# Minibinder variants against the small subunit of assimilatory nitrite reductase

The target was the small subunit of assimilatory nitrite reductase [NAD(P)H] from Pseudomonadota.

Target sequence: MTNKHFACKVEDVPTDAAKIVTVSNMPIGVFKLNDGFHALLNICPHKGAALCEGPVCGTTKETDSTEFVYDRAGEIVRCAWHGWEFDIRSGEFLVDPKVKTRRFDVSVEGSDIYVHM

Starting binder sequence: QNHFSLSDVEFSGSALDKYVKEVVAILIKYFGSSGARILRAKQDELDPNIIHYKITRDGKIYHIRVFSDPEDDEVEFQMSNLGLYFKRPVKELQ

Predicted starting complex, target first:
Amino acid sequence: MTNKHFACKVEDVPTDAAKIVTVSNMPIGVFKLNDGFHALLNICPHKGAALCEGPVCGTTKETDSTEFVYDRAGEIVRCAWHGWEFDIRSGEFLVDPKVKTRRFDVSVEGSDIYVHM
Amino acid sequence: QNHFSLSDVEFSGSALDKYVKEVVAILIKYFGSSGARILRAKQDELDPNIIHYKITRDGKIYHIRVFSDPEDDEVEFQMSNLGLYFKRPVKELQ
Repeated sequence: MTNKHFACKVEDVPTDAAKIVTVSNMPIGVFKLNDGFHALLNICPHKGAALCEGPVCGTTKETDSTEFVYDRAGEIVRCAWHGWEFDIRSGEFLVDPKVKTRRFDVSVEGSDIYVHM
Repeated sequence: QNHFSLSDVEFSGSALDKYVKEVVAILIKYFGSSGARILRAKQDELDPNIIHYKITRDGKIYHIRVFSDPEDDEVEFQMSNLGLYFKRPVKELQ
């Protein structure tokens, strides 16, 4: 069972970074992506850094090519402490998806963004 | 190649060169010496503390991502296709 909690206004979320809010005493990053809004716990599971305050970027992908391939711009948040890269939609660490930060469902009503927990 | 030796790689002092010894040690530890070699390297476009390496062994291509932590004097190596990541003290790389 989850409850709806006001997080922030749509206009408060930057296009290239998370909006950091506190909901139920938890630090949460709200991101605007091309498919809507997404929310992650602002705690890196590695060493507890403020994950969502890092750069929103892409990643150099694992491929079977001899060339480096940079992809997924805007879909990744990179922890500023150790450069761990997390999928913004899933909260999963790209190297090992069993390691993740908590993801919250998000809804939008008018200009109001809610997280569900 | 059946082995990869540190003597086969020129060290300079650039950021691209400073982790070559440790990358070779990783190649030996996890892949053995048979046929493993570094194909190319690049500095990360967003973070100068991150260097990417492409390596080959037995016809397979691997990517090692290396992060230098200036505050903790440690370096972290990540190999996503193996789900492996670990740290080494910077002083062991010199």

All structures and outcomes below were predicted computationally, and none has been tested by experiment.

## The binder's first strand and the loop after it

The first variant introduced Asp47Ile into the starting design, which served as the initial template. Binder Asp47, a loop residue, only grazed target Arg78. The variant came out far behind in the prediction, and no reliable binding arrangement was found. So marginal a contact did not explain the result, although the aspartate may have helped shape the loop.

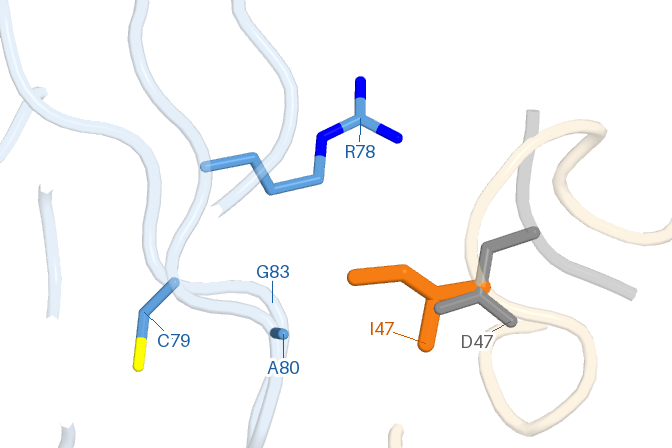
Asp47Ile near target Arg78, Cys79, Ala80 and Gly83, with the old side chain in gray, the new one in orange and target residues in blue. Dashes in these pictures mark polar contacts in a single prediction; the discussion ignores those that don't recur across predictions.

Arg40Ser shortened a first-strand residue that formed a salt bridge with target Glu67 and lay against Phe68. The substitution was computed to be unfavorable. Serine still touched Phe68 and hydrogen-bonded to the backbone of target Thr66, but the salt bridge was gone, as was the hydrogen bond from binder Lys42 to target Thr60. A long, positive side chain probably suited this acidic target loop better.

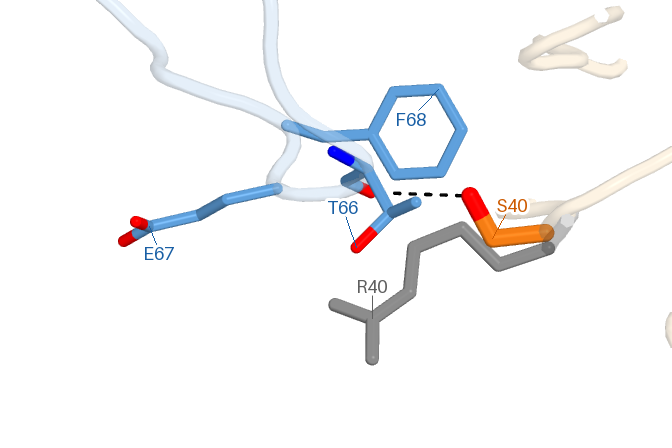
Arg40Ser with target Thr66, Glu67 and Phe68.

Asp47Pro returned to the loop aspartate at the fringe of target Arg78. This variant fell far behind the template, and its position on the target could not be predicted with confidence. Proline and isoleucine both remove the charge and restrict the backbone, so either effect might have disturbed the loop.

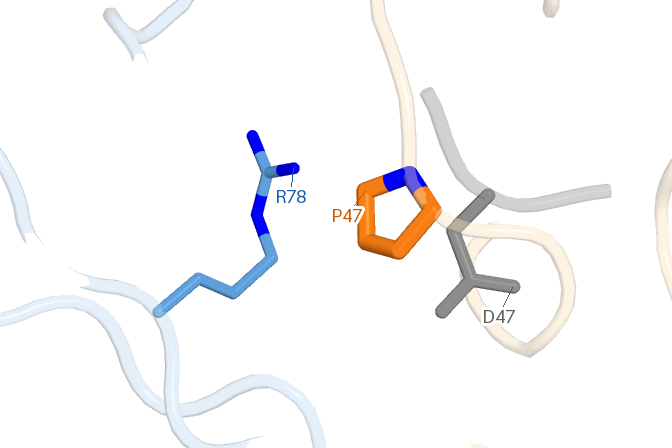
Asp47Pro beside target Arg78.

## The fourth and fifth strands and their connecting loop

Lys87Glu reversed the charge of a fifth-strand residue that sat near the similarly charged target Lys47. The prediction was essentially unchanged, and the substitution was not retained. Glutamate formed a salt bridge with target Lys47 and a hydrogen bond to His46. However, binder Asp72 replaced Asp69 as the partner of target His82, and the bond from binder Lys42 to target Thr60 disappeared. These shifts may have offset the better charge pairing.

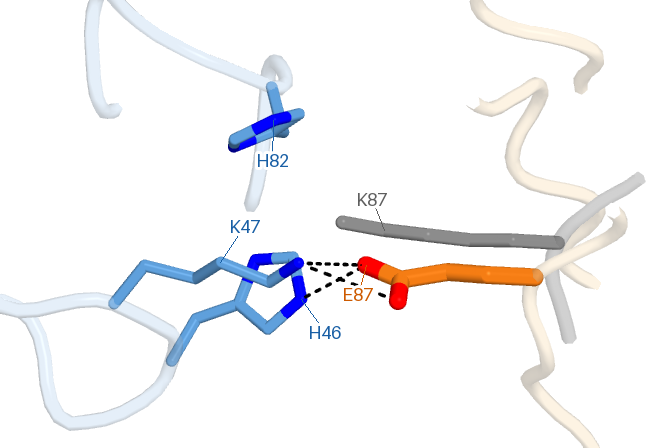
Lys87Glu with target His46, Lys47 and His82.

Asn81Lys altered a binder loop residue that rested against target Glu62. The variant came out ahead in the prediction and became the template. Lysine kept that contact and added a salt bridge with target Asp64, although binder His63 lost its hold on Glu62. The gain probably came from placing a flexible, positive side chain among these acidic residues.

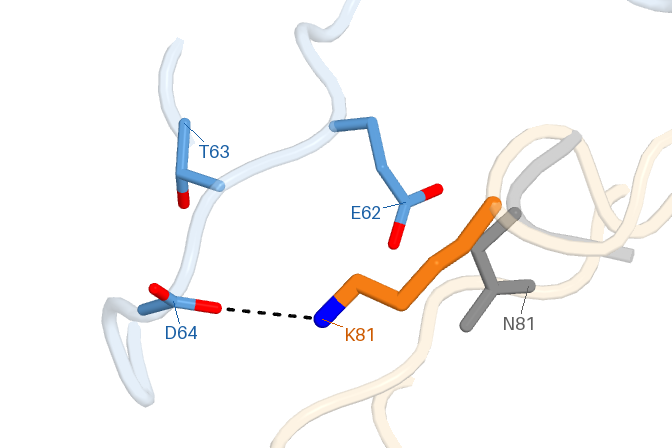
Asn81Lys with target Glu62, Thr63 and Asp64.

Glu76Pro replaced a fourth-strand residue that both hydrogen-bonded to and lay against target Trp84. It was computed to be strongly unfavorable and yielded no dependable model of the complex. Proline could not supply the side-chain hydrogen bond and, lacking a backbone amide hydrogen, may also have disrupted the binder's sheet.

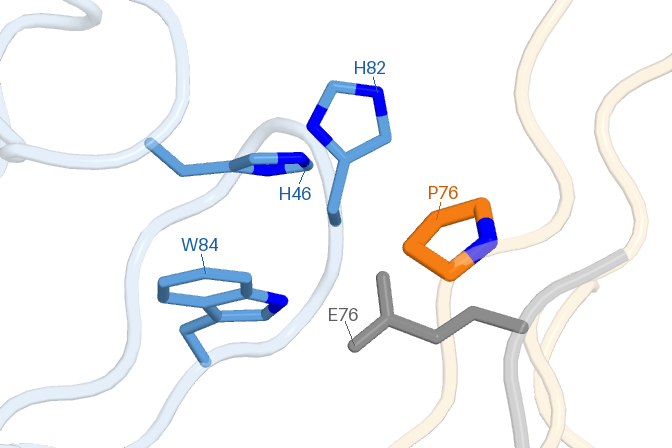
Glu76Pro near target His46, His82 and Trp84.

## Target Arg78 and the loop from Thr60 to Phe68

Asp44Glu lengthened the binder loop residue that formed a salt bridge with target Arg78. The prediction put this variant behind the template. Glutamate preserved the bridge and added a hydrogen bond to target Thr60, but the surroundings rearranged. Some contacts appeared elsewhere, while binder Leu39, Lys42 and Leu46 lost their interactions with target Thr66, Thr60 and Cys57, respectively. The shorter aspartate apparently fitted better among its neighbors.

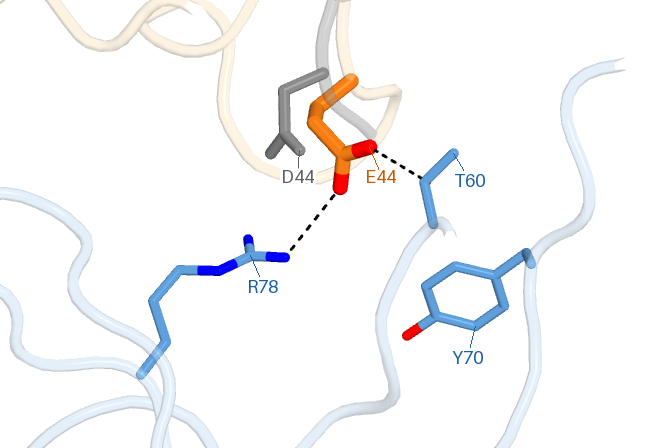
Asp44Glu with target Thr60, Tyr70 and Arg78.

Arg40Phe put an aromatic ring on the first strand. In the current template, Arg40 hydrogen-bonded to the backbone of target Thr66 and touched Glu67 and Phe68. The variant came out far behind. Phenylalanine retained only the Phe68 contact, and binder Lys42 again lost its bond to target Thr60. Together with the serine variant, this suggested that position 40 needed polar interactions and reach as well as contact with the target's ring.

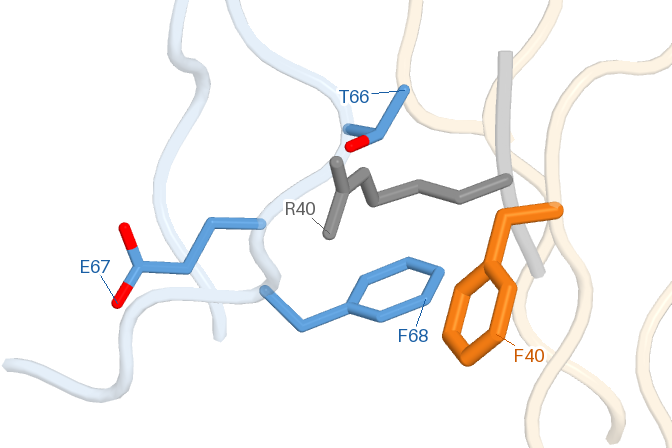
Arg40Phe with target Thr66, Glu67 and Phe68.

Lys54Glu reversed a charge on the second strand, where the lysine hydrogen-bonded to target Thr63 and the backbone of Ser65 and leaned on Phe68. The computed effect was highly unfavorable, leaving the binder without a credible placement. Glutamate could not donate those hydrogen bonds and was probably repelled by a target loop containing Glu62, Asp64 and Glu67.

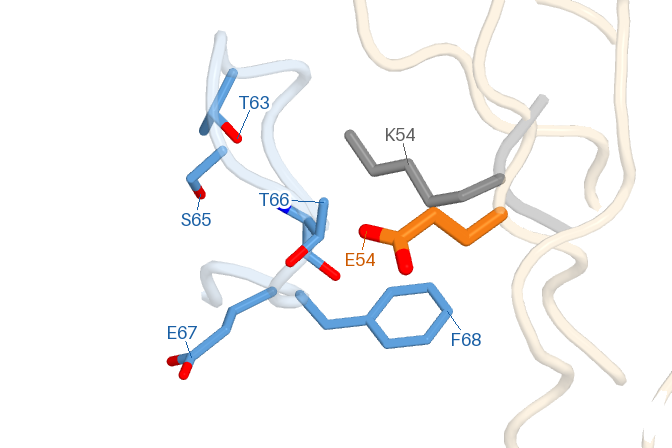
Lys54Glu with target Thr63, Ser65, Thr66, Glu67 and Phe68.

## The patch around target Trp84 and Phe93

Tyr85Arg replaced a fifth-strand tyrosine that lay across target Trp84, Phe93, Val95 and Asp96. This variant came out behind in the prediction. Arginine still touched Trp84 and Phe93 but not Val95, and it formed no salt bridge with Asp96. Although binder Phe67 gained contact with target Trp84, the charged side chain seemed to cover this largely nonpolar patch less well.

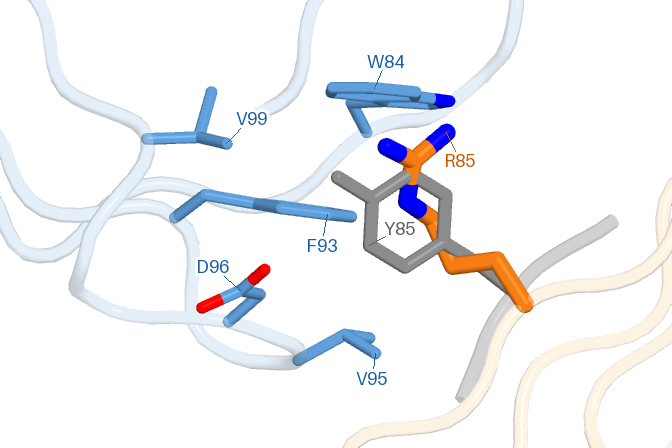
Tyr85Arg with target Trp84, Phe93, Val95, Asp96 and Val99.

Tyr85Phe removed only the hydroxyl from the same tyrosine, which spanned target Trp84, Phe93, Val95 and Asp96. The change was computed to be unfavorable. Like arginine, phenylalanine kept only Trp84 and Phe93, and binder Gln78 also parted from target Phe93. A ring alone was therefore insufficient, and the hydroxyl probably extended the residue's reach toward Val95 and Asp96.

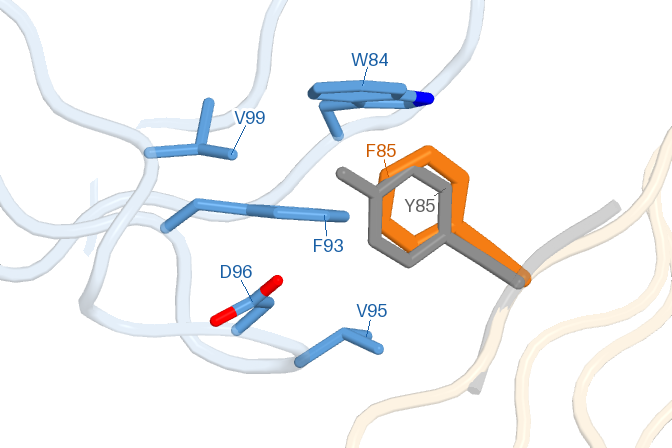
Tyr85Phe with target Trp84, Phe93, Val95, Asp96 and Val99.

Gly83Arg added a large side chain to the fifth strand, where the binder's glycine made only glancing contact with target Val95. The prediction left this variant well behind the template, by a large margin. Arginine touched target Trp84, Phe93 and Val95 and formed a salt bridge with Asp96, but binder Tyr85 lost target Trp84, and binder Leu39 and Lys42 lost interactions with target Thr66 and Thr60. The added bulk may have crowded the tyrosine and shifted the binder, or the backbone may have needed glycine's flexibility.

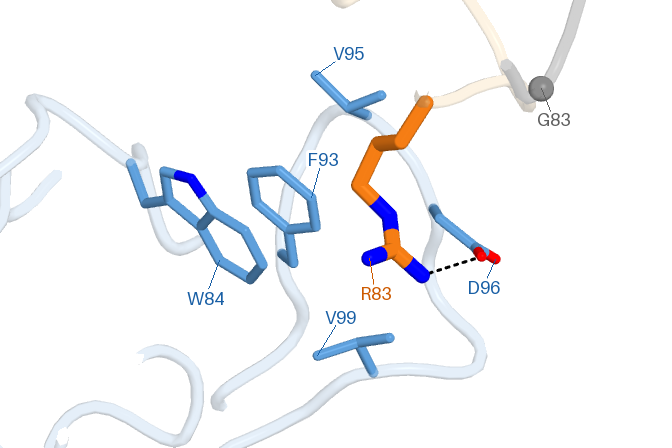
Gly83Arg with target Trp84, Phe93, Val95, Asp96 and Val99, with the old binder superimposed on the new pose.

## The binder loop near target Cys57 and the central strands

Leu46Ile moved the branch point of a binder loop side chain that touched target Pro55, Cys57 and Arg78. The variant was computed to be about level with the template and was not adopted. Isoleucine gave up Pro55 but kept Cys57 and Arg78, suggesting that a similarly sized aliphatic residue could do most of the same work.

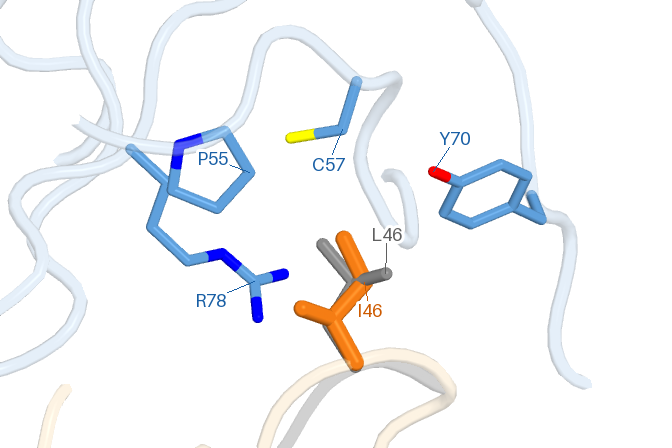
Leu46Ile with target Pro55, Cys57, Tyr70 and Arg78.

Glu45Pro changed the adjacent loop residue, which rested on target Tyr70. It made little difference to the prediction, and the template stayed as it was. Proline maintained the Tyr70 contact, so the negative charge appeared dispensable. Binder Lys42 lost its hydrogen bond to target Thr60 here too, indicating that this loss alone was unlikely to explain the earlier setbacks.

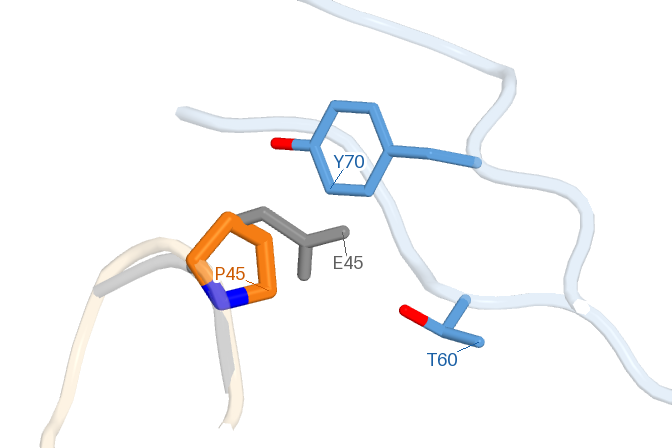
Glu45Pro with target Thr60 and Tyr70.

Arg65Phe replaced a third-strand arginine that formed a salt bridge with target Glu85. The substitution was computed to be unfavorable. Phenylalanine settled against target Gly83, and binder Lys81 gained a backbone hydrogen bond with target Glu62. These contacts apparently did not make up for removing a charged hydrogen-bond donor from a polar site.

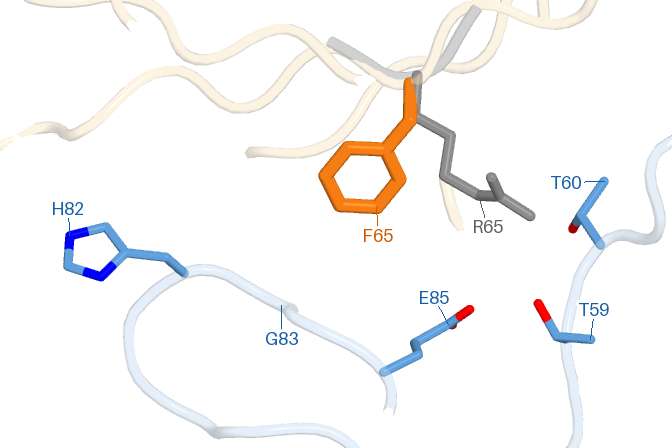
Arg65Phe with target Thr59, Thr60, His82, Gly83 and Glu85.

Leu46Tyr enlarged the loop residue seated against target Pro55, Cys57 and Arg78. This variant came out behind. Tyrosine kept Cys57 and both touched and hydrogen-bonded to target Tyr70, but it left Pro55 and Arg78, while binder Gln78 lost target Phe93. Because isoleucine had given up Pro55 without a clear penalty, the loss of target Arg78 or the ring's bulk was the likelier cause.

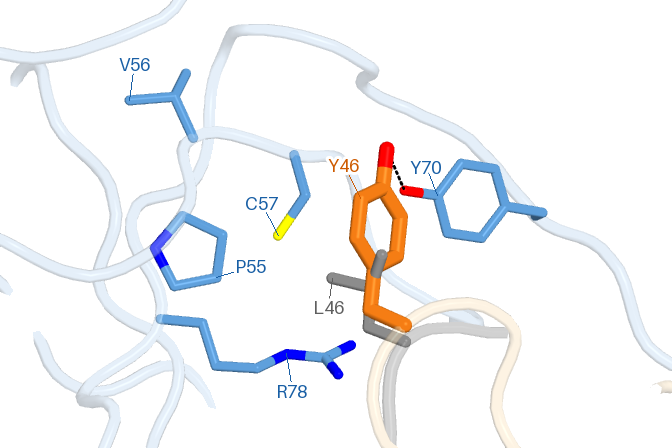
Leu46Tyr with target Pro55, Val56, Cys57, Tyr70 and Arg78.

His52Trp enlarged a second-strand ring that lay against target Phe68. The variant came out ahead in the prediction and became the new template. Tryptophan touched both Phe68 and target Thr60, and binder His63 regained its contact and hydrogen bond with target Glu62. Binder Arg65 exchanged its salt bridge with target Glu85 for a hydrogen bond to the backbone of His82. The broader ring probably filled the space beside Phe68 more completely.

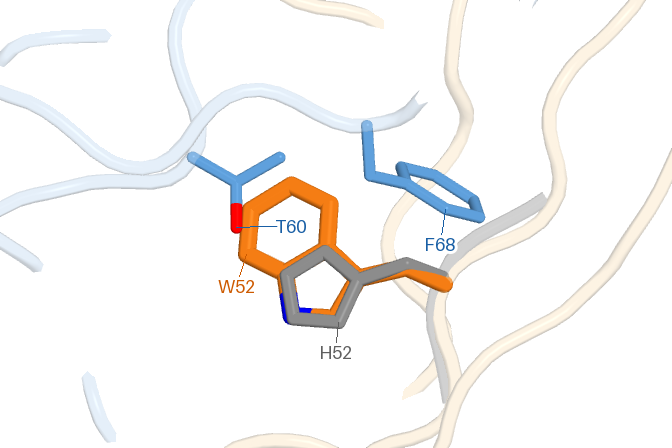
His52Trp with target Thr60 and Phe68.

## The complete interface

The best design carried Asn81Lys and His52Trp. It came out far ahead of the starting design, and its interface was predicted with confidence.

Final binder sequence: QNHFSLSDVEFSGSALDKYVKEVVAILIKYFGSSGARILRAKQDELDPNIIWYKITRDGKIYHIRVFSDPEDDEVEFQMSKLGLYFKRPVKELQ

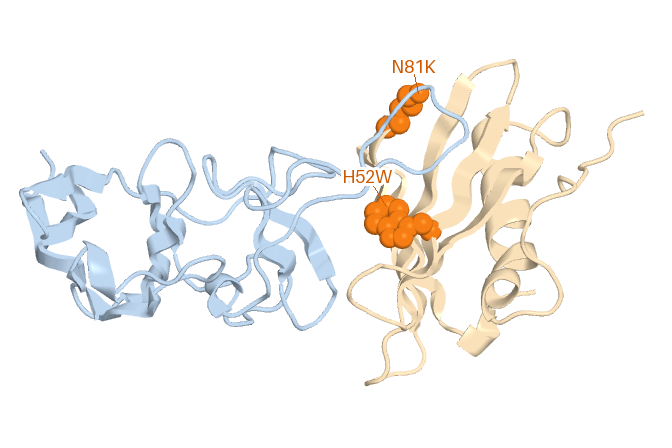
The final complex, with the target in pale blue, the binder in pale orange and the side chains that differ from the start as orange spheres.

## What the target wants from a binder

Along the target's acidic loop from Thr60 to Phe68, the predictions favored positive side chains around a large aromatic ring. Binder Lys81 paired with target Asp64, binder Arg40 paired with target Glu67, and binder Trp52 covered target Thr60 and Phe68. Lysine was much preferred to glutamate at binder position 54, although in the final model it lay against target Thr66 and Phe68 without its earlier hydrogen bonds.

At the patch formed by target Trp84, Phe93, Val95 and Asp96, the predictions favored tyrosine at binder position 85, which hydrogen-bonded to Asp96 in the final model. They also favored keeping binder Gly83 and Glu76, though each was compared only with one drastic replacement. Near target Arg78, the preferred residues were a short acid at binder position 44, leucine or isoleucine at 46 and aspartate at 47. Binder Arg65, which finally bonded to the backbone of target His82 and Gly83, was preferred to phenylalanine.

The predictions argued against negative charge facing the acidic loop, nonpolar replacements at binder positions 40, 47 and 65, proline at 76, and extra bulk at 44, 46 or 83. Positions 45 and 87 tolerated the changes tried. New salt bridges at 83 and 87 brought no computed gain, so an added contact was best judged together with what the rest of the interface lost.